# Side-Chain Edits to a Nanobody Against the Phage Tail Assembly Chaperone of Veillonella magna

The site poses a mixed chemical problem. Oily helix surface lies beside an acidic loop and a pair of basic side chains, so a binder must bury greasy groups while still giving the charged and polar ones suitable partners. The target was the phage tail assembly chaperone from *Veillonella magna*, possibly a single domain of it, and the binder was a nanobody. Both the structures and the verdicts below were computed, not measured in a binding experiment.

Target sequence: MAVNVQDLISKKESIEAKKKQTYDFDTSIGTVTATMPSLSFMAEMSTMDDTSEAEQFLVLSMITEPNLKDKELQQAYECVEPIDIVRKLFLPGEIGELTKAILRTAGFGKGIEAKLHDELKN

Starting nanobody sequence: QVQLVESGGGLVQPGGSLRLSCAASGFPLLIFDLYWVRQAPGKGPEWLSHMKASSTEAKYTDSVKGRFTISRDNAKNTLYLQMNSLKPDDTAVYYCVALFKLLPDVEYWGQGTQVTVSS

This is the structural model for those sequences.
């Protein structure tokens, strides 16, 4: 269904709320809750050359529950840096898959197909 | 959403020059690995040039090295391809392509701009 300006104006609060939504992801350690990355976060992440490091940074930064930066958790897993917790909690292949799931939820990788605008409809 | 729009194509004589532009909207270009790709009639796509996310370093295939220069203007969110010493074999539709390294199976493509090199 085509979108018009008045629809968008009336949906302003719902559109803004959707961008702040958190999402649950089932992982080997249980269900975790994450938020969607902002454009400023994506720009910061683009400066990282190491893909594995970028994935771990995204996972650490986007998960809001459980609190992966909790001091007691970090100490229990003997983390030297906060990001260490990601490799210590998650299976090696899972970090990449969780990264992809979060990015796809944020709209990355969803194709937008062009369709010829039908001026001869009827 | 990411939208890429190429421009600057046209008809040019052998030995001539053209500058292609790819204007991006939706996201900063610097977050993507960026490519120029061309497709000549009856041939498969040829990936000509590459600029990694946030980098100014460029790489080129041998067929265009020394003649083509890729560059990015972050302030204008625009990618460029300067094409010099054009040959009839350079005739093709030229596309800009943006890839996000954390989702490597996702490619954003422009609609292309025609470059024709003919006397």
């Amino acid at each position: 269904m085509a979108v018009n300006v008045q629809d968008l104006i009336s949906k302003k609060e719902s559109i803004e709320a959707k961008k702040k939504q958190t999402y649950d992801f089932d992982t080997s350690i249980g269900t975790v809750t994450a938020t969607m990355p902002s454009l400023s976060f994506m720009a910061e992440m683009s400066t990282m050359d190491d893909t594995s490091e970028a994935e771990q940074f995204l996972v650490l930064s986007m998960i809001t529950e459980p609190n992966l930066k909790d001091k007691e958790l970090q100490q229990a897993y003997e983390c030297v840096e906060p990001i260490d917790i990601v490799r210590k909690l998650f299976l090696p292949g899972e970090i990449g898959e969780l990264t992809k799931a979060i990015l796809r939820t944020a709209g990355f990788g969803k194709g937008i197909e062009a369709k010829l605008h039908d001026e001869l409809k009827n | 959403q990411v939208q890429l729009v190429e421009s600057g194509g046209g008809l040019v004589q052998p030995g001539g020059s053209l500058r292609l532009s790819c204007a991006a909207s939706g996201f900063p270009l610097l977050i993507f690995d960026l490519y120029w790709v061309r497709q000549a009639p009856g041939k498969g796509p040829e990936w000509l040039s590459h600029m990694k996310a946030s980098s100014t370093e460029a790489k080129y295939t041998d067929s265009v090295k020394g003649r083509f220069t890729i560059s990015r203007d972050n302030a204008k969110n625009t990618l460029y391809l300067q094409m010099n010493s054009l040959k009839p074999d350079d005739t093709a539709v030229y596309y800009c392509v943006a890839l996000f390294k954390l989702l490597p199976d996702v490619e954003y493509w422009g609609q292309g701009t025609q470059v024709t090199v003919s006397s």

Residues are numbered sequentially along each chain, not by an antibody scheme. On the target, Leu39, Met42, Ala43 and Met45 supply much of the oily surface. Asp49 and Asp50 carry negative charge in a loop, Lys100 and Arg104 carry positive charge on a helix, and Phe108 and Gly109 lie in another loop. The starting nanobody had no modelled pose that could be trusted, so its contacts were unknown. Each round was compared with the current lead, which changed only when a variant was predicted to be better.

1. Round 1 combined Ser54Ala in CDR2 with Lys101Arg in CDR3. Neither original residue had a reliable contact to describe. Engagement of the target by the Ser54Ala/Lys101Arg variant was predicted to intensify, and it became the current lead. In the new model, Ala54 packed against the target's Ser46 and Thr47, while the Arg101 side chain hydrogen-bonded to the backbone of Met48 and Asp49. Arginine has more hydrogen-bonding groups than lysine, which may have helped, but the two edits were not separated.

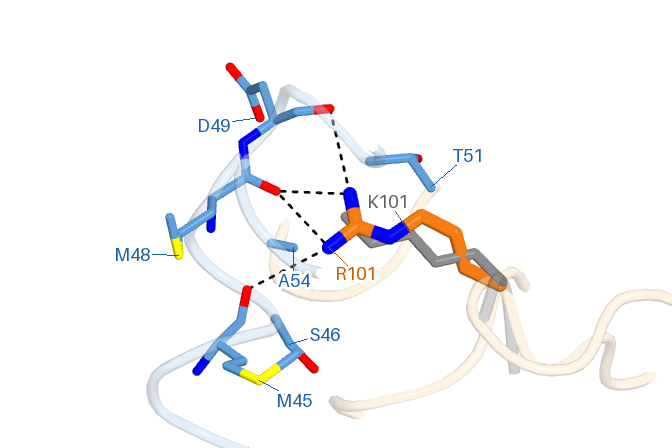
Close-up of Lys101Arg near the target's Met48, Asp49 and Thr51, with the old side chain in gray, the new one in orange and target residues in blue. Only one of the repeated predictions is pictured each time, with dashes for its possible hydrogen bonds; only those that persist from model to model count as bonds in the text.

2. Round 2 combined Leu103Phe and Tyr108Leu, both in CDR3. The binder's Leu103 had packed among the target's Lys100, Leu103, Arg104 and Phe108, whereas Tyr108 made only slight contact with Gly109. The Leu103Phe/Tyr108Leu mutation was predicted to compromise affinity for the target severely, and the current lead stayed in place. No trustworthy pose remained for either new residue. The larger, rigid phenylalanine ring may have suited the space around Leu103 poorly, though the change at 108 could also have contributed.

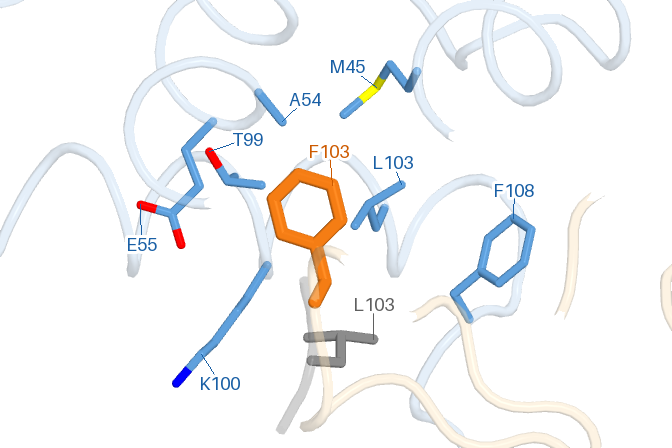
Close-up of Leu103Phe near the target's Lys100, Leu103 and Phe108.

3. Round 3 combined Gly26Ser and Pro28Ser in CDR1. Gly26 had no steady contact with the target, and Pro28 packed on Leu39. With Gly26Ser/Pro28Ser present, the binder's hold on the target was predicted to tighten, and this variant became the current lead. Ser28 still packed on Leu39, and Ser26 still had no steady contact. The differences lay elsewhere: Leu30 now packed on Ala43, Ile31 on Leu39, and Lys52 formed a salt bridge with Asp49, while Phe27 lost Phe108 and Ala54 lost Ser46 and Thr47. The new pairing of opposite charges may have helped, but the contacts do not show which serine mattered.

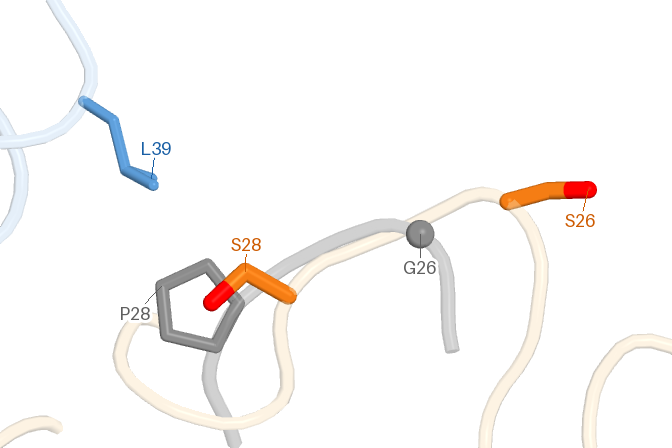
Close-up of Pro28Ser and Gly26Ser near the target's Leu39.

4. Round 4 made a single edit, Leu102Trp in CDR3. Leu102 had packed on the target's Met45, Thr99 and Leu103. For the Leu102Trp variant, binding to the target was predicted to improve by a wide margin, and it became the current lead. Trp102 packed on Met42, Met45, Thr51, Ala54 and Leu103, giving up Thr99. Neighboring Arg101 exchanged its packing on Thr51 for a hydrogen bond to it. The likely reason is size: the broad aromatic side chain could cover more of the oily helix surface than leucine. Since nothing else was edited, the predicted gain belongs to this substitution.

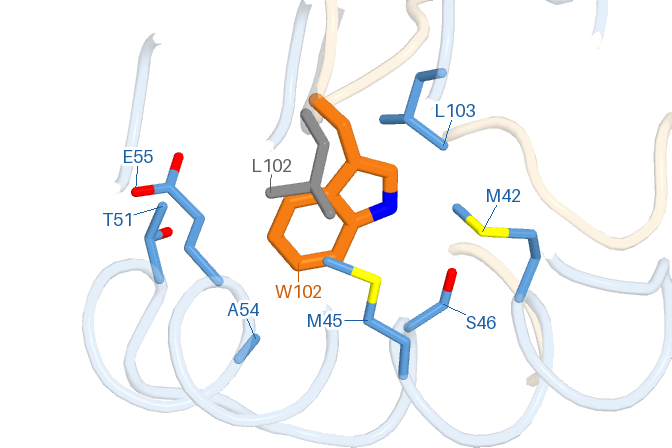
Close-up of Leu102Trp near the target's Met42, Met45, Thr51, Ala54 and Leu103.

5. Round 5 combined Lys52Arg and Ala58Thr in CDR2. Lys52 held a salt bridge with Asp49, and Ala58 had no steady contact. Engagement of the target by the Lys52Arg/Ala58Thr variant was predicted to persist essentially unchanged, so the current lead was kept. Arg52 made the same salt bridge, and Thr58 was as uninvolved as the alanine. Both lysine and arginine carry the positive charge that pairs with Asp49, which probably explains the tolerance at 52.

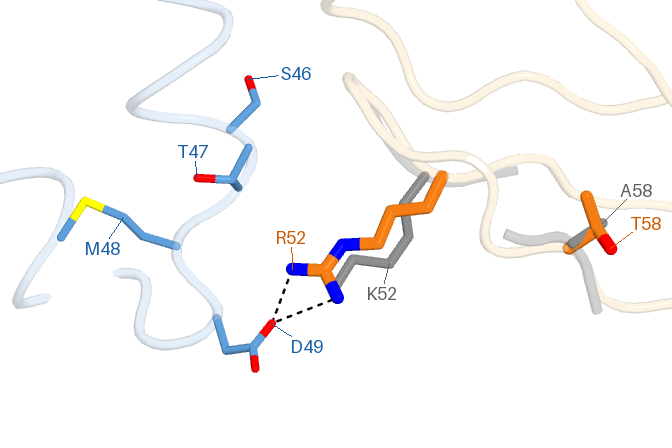
Close-up of Lys52Arg and Ala58Thr near the target's Ser46, Thr47, Met48 and Asp49.

6. Round 6 combined Ser28Gly in CDR1 with Arg101Val in CDR3. Ser28 packed on Leu39, and the Arg101 side chain hydrogen-bonded to the backbone of Met48 and Asp49 and to Thr51. The Ser28Gly/Arg101Val mutation was predicted to compromise affinity for the target severely, and the current lead stood. The whole pose shifted. Gly28 made a hydrogen bond to Ser46 through its own backbone, Val101 only grazed Thr51, and CDR1 rearranged, with Phe27 reaching Met42 and Ala43 while Ile31 lost Leu39 and Met42. Valine's side chain cannot form hydrogen bonds, a plausible cause of part of the loss.

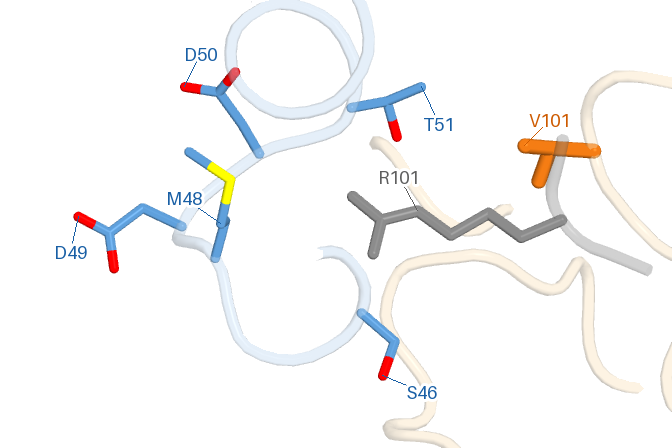
Close-up of Arg101Val near the target's Ser46, Met48, Asp49, Asp50 and Thr51.

7. Round 7 tested Lys52Arg alone. The lysine was again in its salt bridge with Asp49. With Lys52Arg present, the binder's hold on the target was predicted to stay about the same, and the current lead was not replaced. Arg52 kept the salt bridge. This isolated test supports the inference that positive charge, rather than the particular basic side chain, is what counts here.

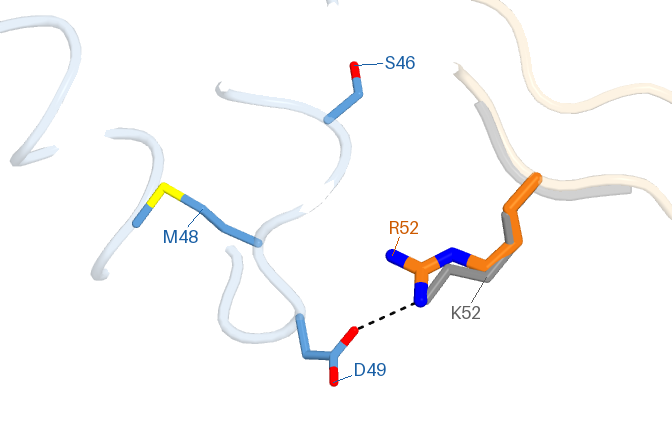
Close-up of Lys52Arg near the target's Ser46, Met48 and Asp49.

8. Round 8 combined Ile31Val in CDR1 with Arg101Asn in CDR3. Ile31 packed on Leu39, Met42, Ala43 and Phe108, and Arg101 held its hydrogen bonds to the Met48 and Asp49 backbone and to Thr51. For the Ile31Val/Arg101Asn variant, binding to the target was predicted to deteriorate sharply, so the current lead remained. Val31 kept all its partners except Phe108, while Asn101 had only a glancing contact with Thr51. Phe100 gained packing on the target's Leu103. Asparagine is polar but shorter than arginine and uncharged, so it may have been unable to replace those hydrogen bonds; the smaller valine may have added to the loss.

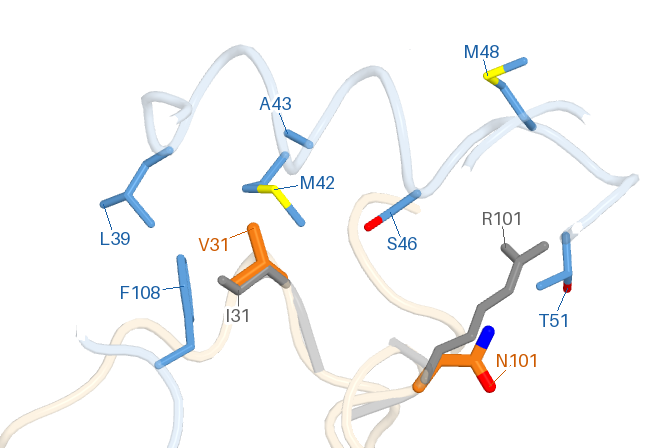
Close-up of Ile31Val and Arg101Asn near the target's Leu39, Met42, Met48, Thr51 and Phe108.

9. Round 9 tested Ala58Thr alone. Ala58 had no steady contact with the target. Engagement of the target by the Ala58Thr variant was predicted to persist nearly unchanged, and the current lead was retained. Thr58 also made no steady contact. Elsewhere, Trp102 gained a hydrogen bond to Ser46 and Leu30 lost its packing on Ala43. Position 58 probably tolerated the edit because it took no direct part in the interface.

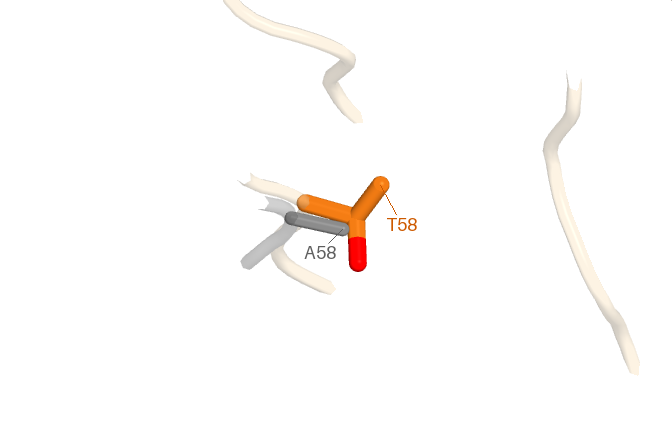
Close-up of Ala58Thr, with no target residue close enough to be drawn.

10. Round 10 combined Ser26Tyr in CDR1 with Asp105Ser in CDR3. Ser26 had at most a faint contact with Ile112, and Asp105 formed a salt bridge with the target's Arg104. The Ser26Tyr/Asp105Ser mutation was predicted to compromise affinity for the target, and the current lead was unchanged. Neither Tyr26 nor Ser105 made a steady contact. Serine has no charge to pair with Arg104, so the lost salt bridge is a reasonable explanation, although Tyr26 cannot be ruled out as a contributor.

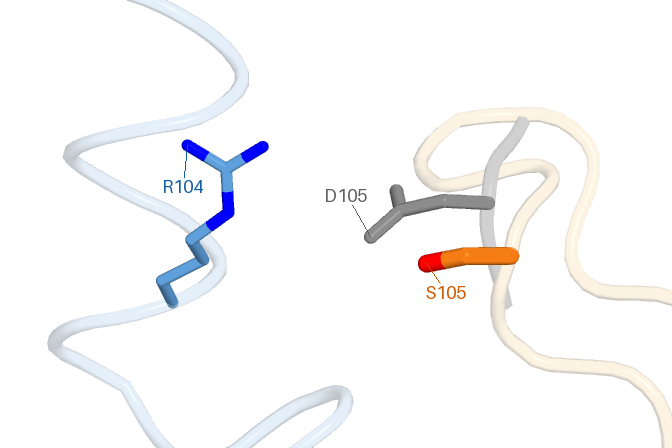
Close-up of Asp105Ser near the target's Arg104.

11. Round 11 combined Ala54Gly in CDR2 with Trp102Phe in CDR3. Ala54 packed on the target's Ala43, and Trp102 covered Met42, Met45, Thr51, Ala54 and Leu103. With Ala54Gly/Trp102Phe present, the binder's hold on the target was predicted to loosen, and the current lead stayed. Gly54 had only light contact with Ser46 and Thr47. Phe102 kept most of the tryptophan's partners and added Ser46, but lost Leu103. The salt bridge between Lys52 and Asp49 also disappeared, while Arg101 gained a hydrogen bond to the Ser46 backbone. Both replacements were smaller than the originals, so reduced packing may be responsible, with the shares unknown.

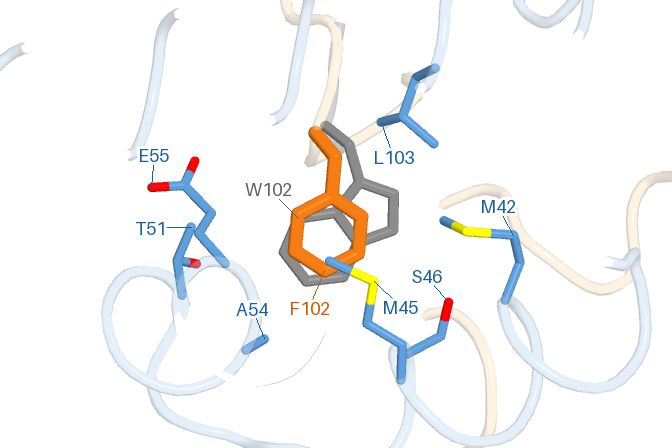
Close-up of Trp102Phe near the target's Met42, Met45, Ser46, Thr51, Ala54 and Leu103.

12. Round 12 tested Phe32Tyr in CDR1. Phe32 had no steady contact with the target. For the Phe32Tyr variant, binding to the target was predicted to persist about unchanged, and the current lead was kept. Tyr32 made only a slight contact with Gly109. The two side chains are similar in size and aromaticity, which fits the small effect.

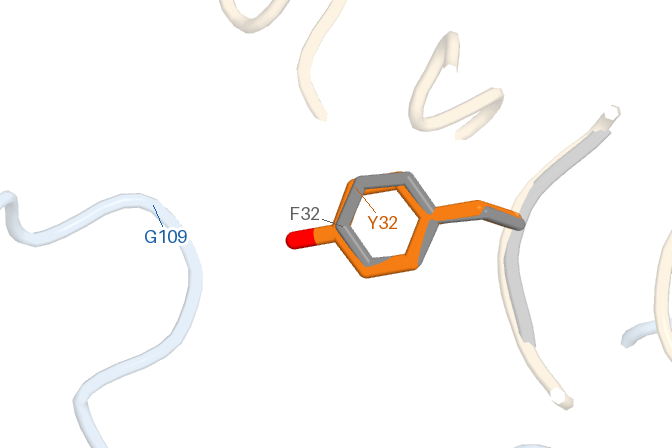
Close-up of Phe32Tyr near the target's Gly109.

13. Round 13 combined Ile31Ala in CDR1 with Ala53Phe in CDR2. Ile31 packed on Leu39, Met42, Ala43 and Phe108, while Ala53 lightly touched Ser46. Engagement of the target by the Ile31Ala/Ala53Phe variant was predicted to wane drastically, leaving the current lead in place. Neither new residue had a dependable pose. Alanine offers much less oily surface than isoleucine, and phenylalanine is much bulkier than alanine; either change, or both, could have been at fault.

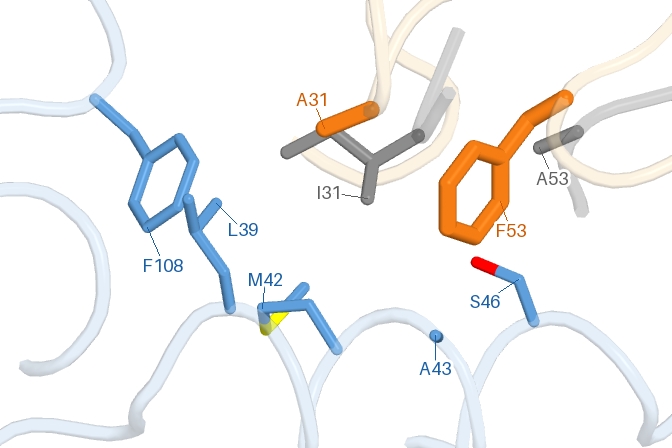
Close-up of Ile31Ala and Ala53Phe near the target's Leu39, Met42, Ala43, Ser46 and Phe108.

14. Round 14 combined Ala54Tyr in CDR2 with Asp105Trp in CDR3. Ala54 packed on Ala43, and Asp105 held its salt bridge with Arg104. The Ala54Tyr/Asp105Trp mutation was predicted to compromise affinity for the target severely, and the current lead stood. Tyr54 packed on Met42, Ala43 and Ser46, and Trp105 packed on Lys100, yet Ser28, Leu30 and Ile31 lost packing on Leu39 or Ala43. The bulky tyrosine may have displaced CDR1, and the salt bridge was gone as well. More contact at the edited positions did not offset these losses.

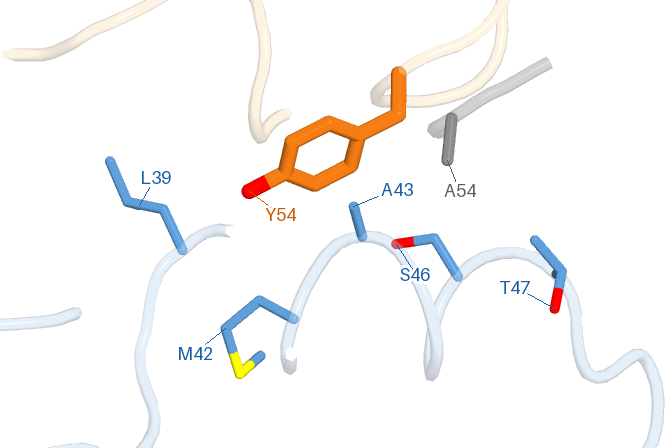
Close-up of Ala54Tyr near the target's Leu39, Met42, Ala43, Ser46 and Thr47.

15. Round 15 combined Ala54Gly in CDR2 with Arg101Lys in CDR3. Ala54 packed on Ala43, and Arg101 hydrogen-bonded to the Met48 and Asp49 backbone and to Thr51. With Ala54Gly/Arg101Lys present, the binder's hold on the target was predicted to loosen, and the current lead was retained. Gly54 only skimmed Ala43, Ser46 and Thr47, while Lys101 lightly touched Ser46, Met48 and Thr51. Trp102 gained a hydrogen bond to Ser46. Lysine preserved the positive charge but not the hydrogen bonds, suggesting that charge alone was insufficient at 101, though the glycine may share the blame.

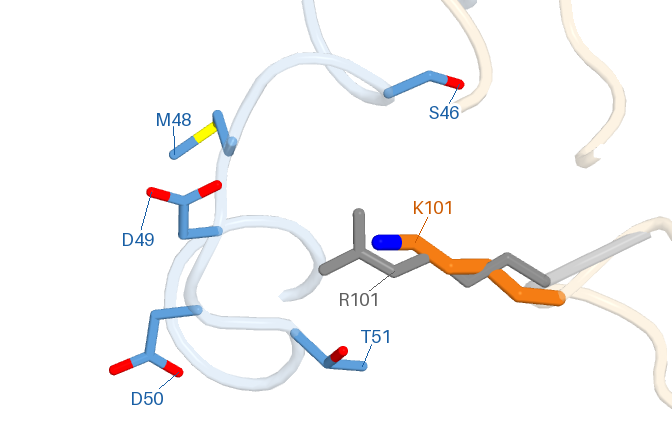
Close-up of Arg101Lys near the target's Ser46, Met48, Asp49, Asp50 and Thr51.

16. Round 16 combined Ala53Tyr in CDR2 with Leu103Glu in CDR3. Ala53 lightly touched Ser46, and the binder's Leu103 packed among the target's Lys100, Leu103, Arg104 and Phe108. For the Ala53Tyr/Leu103Glu variant, binding to the target was predicted to deteriorate sharply, so the current lead remained. Neither replacement had a reliable pose. Although Lys100 and Arg104 are basic, glutamate could not supply leucine's oily packing, a possible reason for the loss; the bulk of Tyr53 is another.

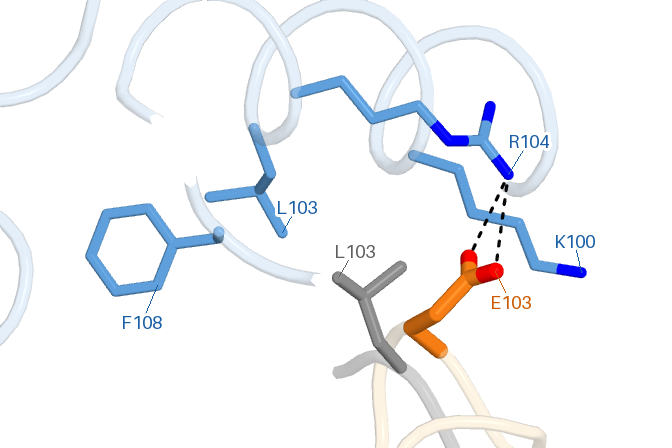
Close-up of Leu103Glu near the target's Lys100, Leu103, Arg104 and Phe108.

17. Round 17 combined Phe100Arg and Asp105Glu in CDR3. Phe100 packed on Met42 and Phe108, and Asp105 formed its salt bridge with Arg104. Engagement of the target by the Phe100Arg/Asp105Glu variant was predicted to wane drastically, and the current lead was not replaced. Neither new residue had a trustworthy pose. A charged arginine is a poor chemical substitute for phenylalanine between oily partners, which may explain much of the loss. Glutamate retained the negative charge, but its longer side chain was not tested separately.

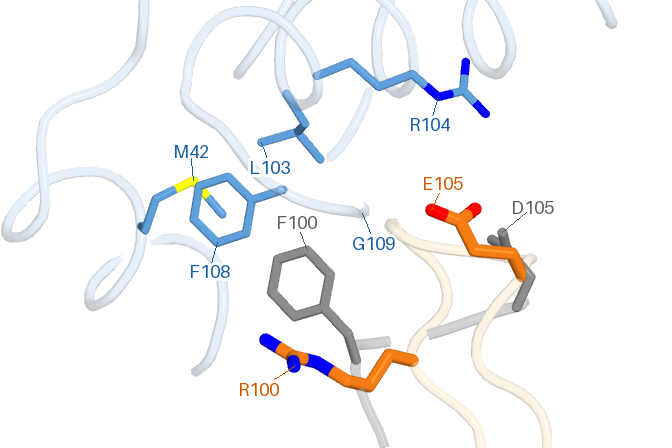
Close-up of Phe100Arg and Asp105Glu near the target's Met42, Leu103, Arg104, Phe108 and Gly109.

The overall best design was the lead established in round 4, carrying Gly26Ser, Pro28Ser, Ser54Ala, Lys101Arg and Leu102Trp. It was predicted to be far better than the starting nanobody, with moderate confidence in its modelled interface.

Final nanobody sequence: QVQLVESGGGLVQPGGSLRLSCAASSFSLLIFDLYWVRQAPGKGPEWLSHMKAASTEAKYTDSVKGRFTISRDNAKNTLYLQMNSLKPDDTAVYYCVALFRWLPDVEYWGQGTQVTVSS

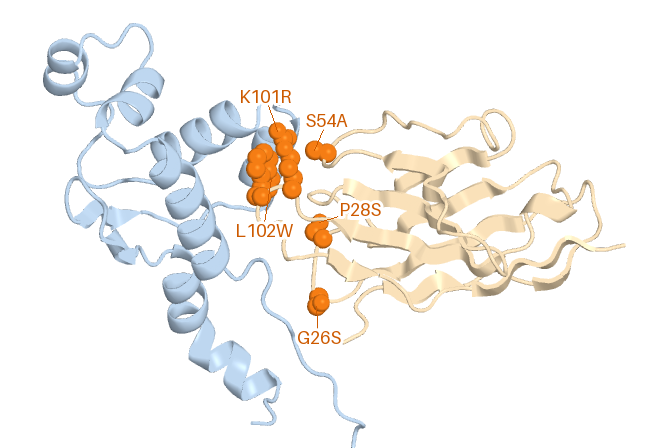
The whole final complex, with the target in pale blue, the binder in pale orange and the side chains that differ from the start as orange spheres.

**What this target wants from a binder**

The predictions favor an oily core flanked by matched polar contacts. The clearest lesson is at 102, where tryptophan replaced leucine alone and brought a large predicted gain; phenylalanine there fared worse, but alongside Ala54Gly. Around it, the models favor Ile31 against Leu39, Met42, Ala43 and Phe108, Phe100 against Met42 and Phe108, and Leu103 beside the target's own Leu103 and Phe108. Shrinking Ile31, or placing charge at 100 or 103, accompanied large predicted losses, as did phenylalanine at 103, always with a second edit present.

At the polar edge, position 52 needs a positive charge facing Asp49, and lysine and arginine served equally well. Position 101 favors arginine for its hydrogen bonds to the Met48 and Asp49 backbone and to Thr51; valine, asparagine and lysine all did worse, each in a paired variant. Asp105 suits Arg104, and serine, tryptophan and glutamate all appeared in weaker paired variants.

Small residues are favored at 53 and 54. Aromatic replacements at either position accompanied large predicted losses, and glycine at 54 also appeared only in weaker pairs, so alanine is the safer choice at both. Positions 32 and 58 tolerated their single edits, offering freedom but little predicted gain. The serines at 26 and 28 arrived together, so their separate value remains unresolved.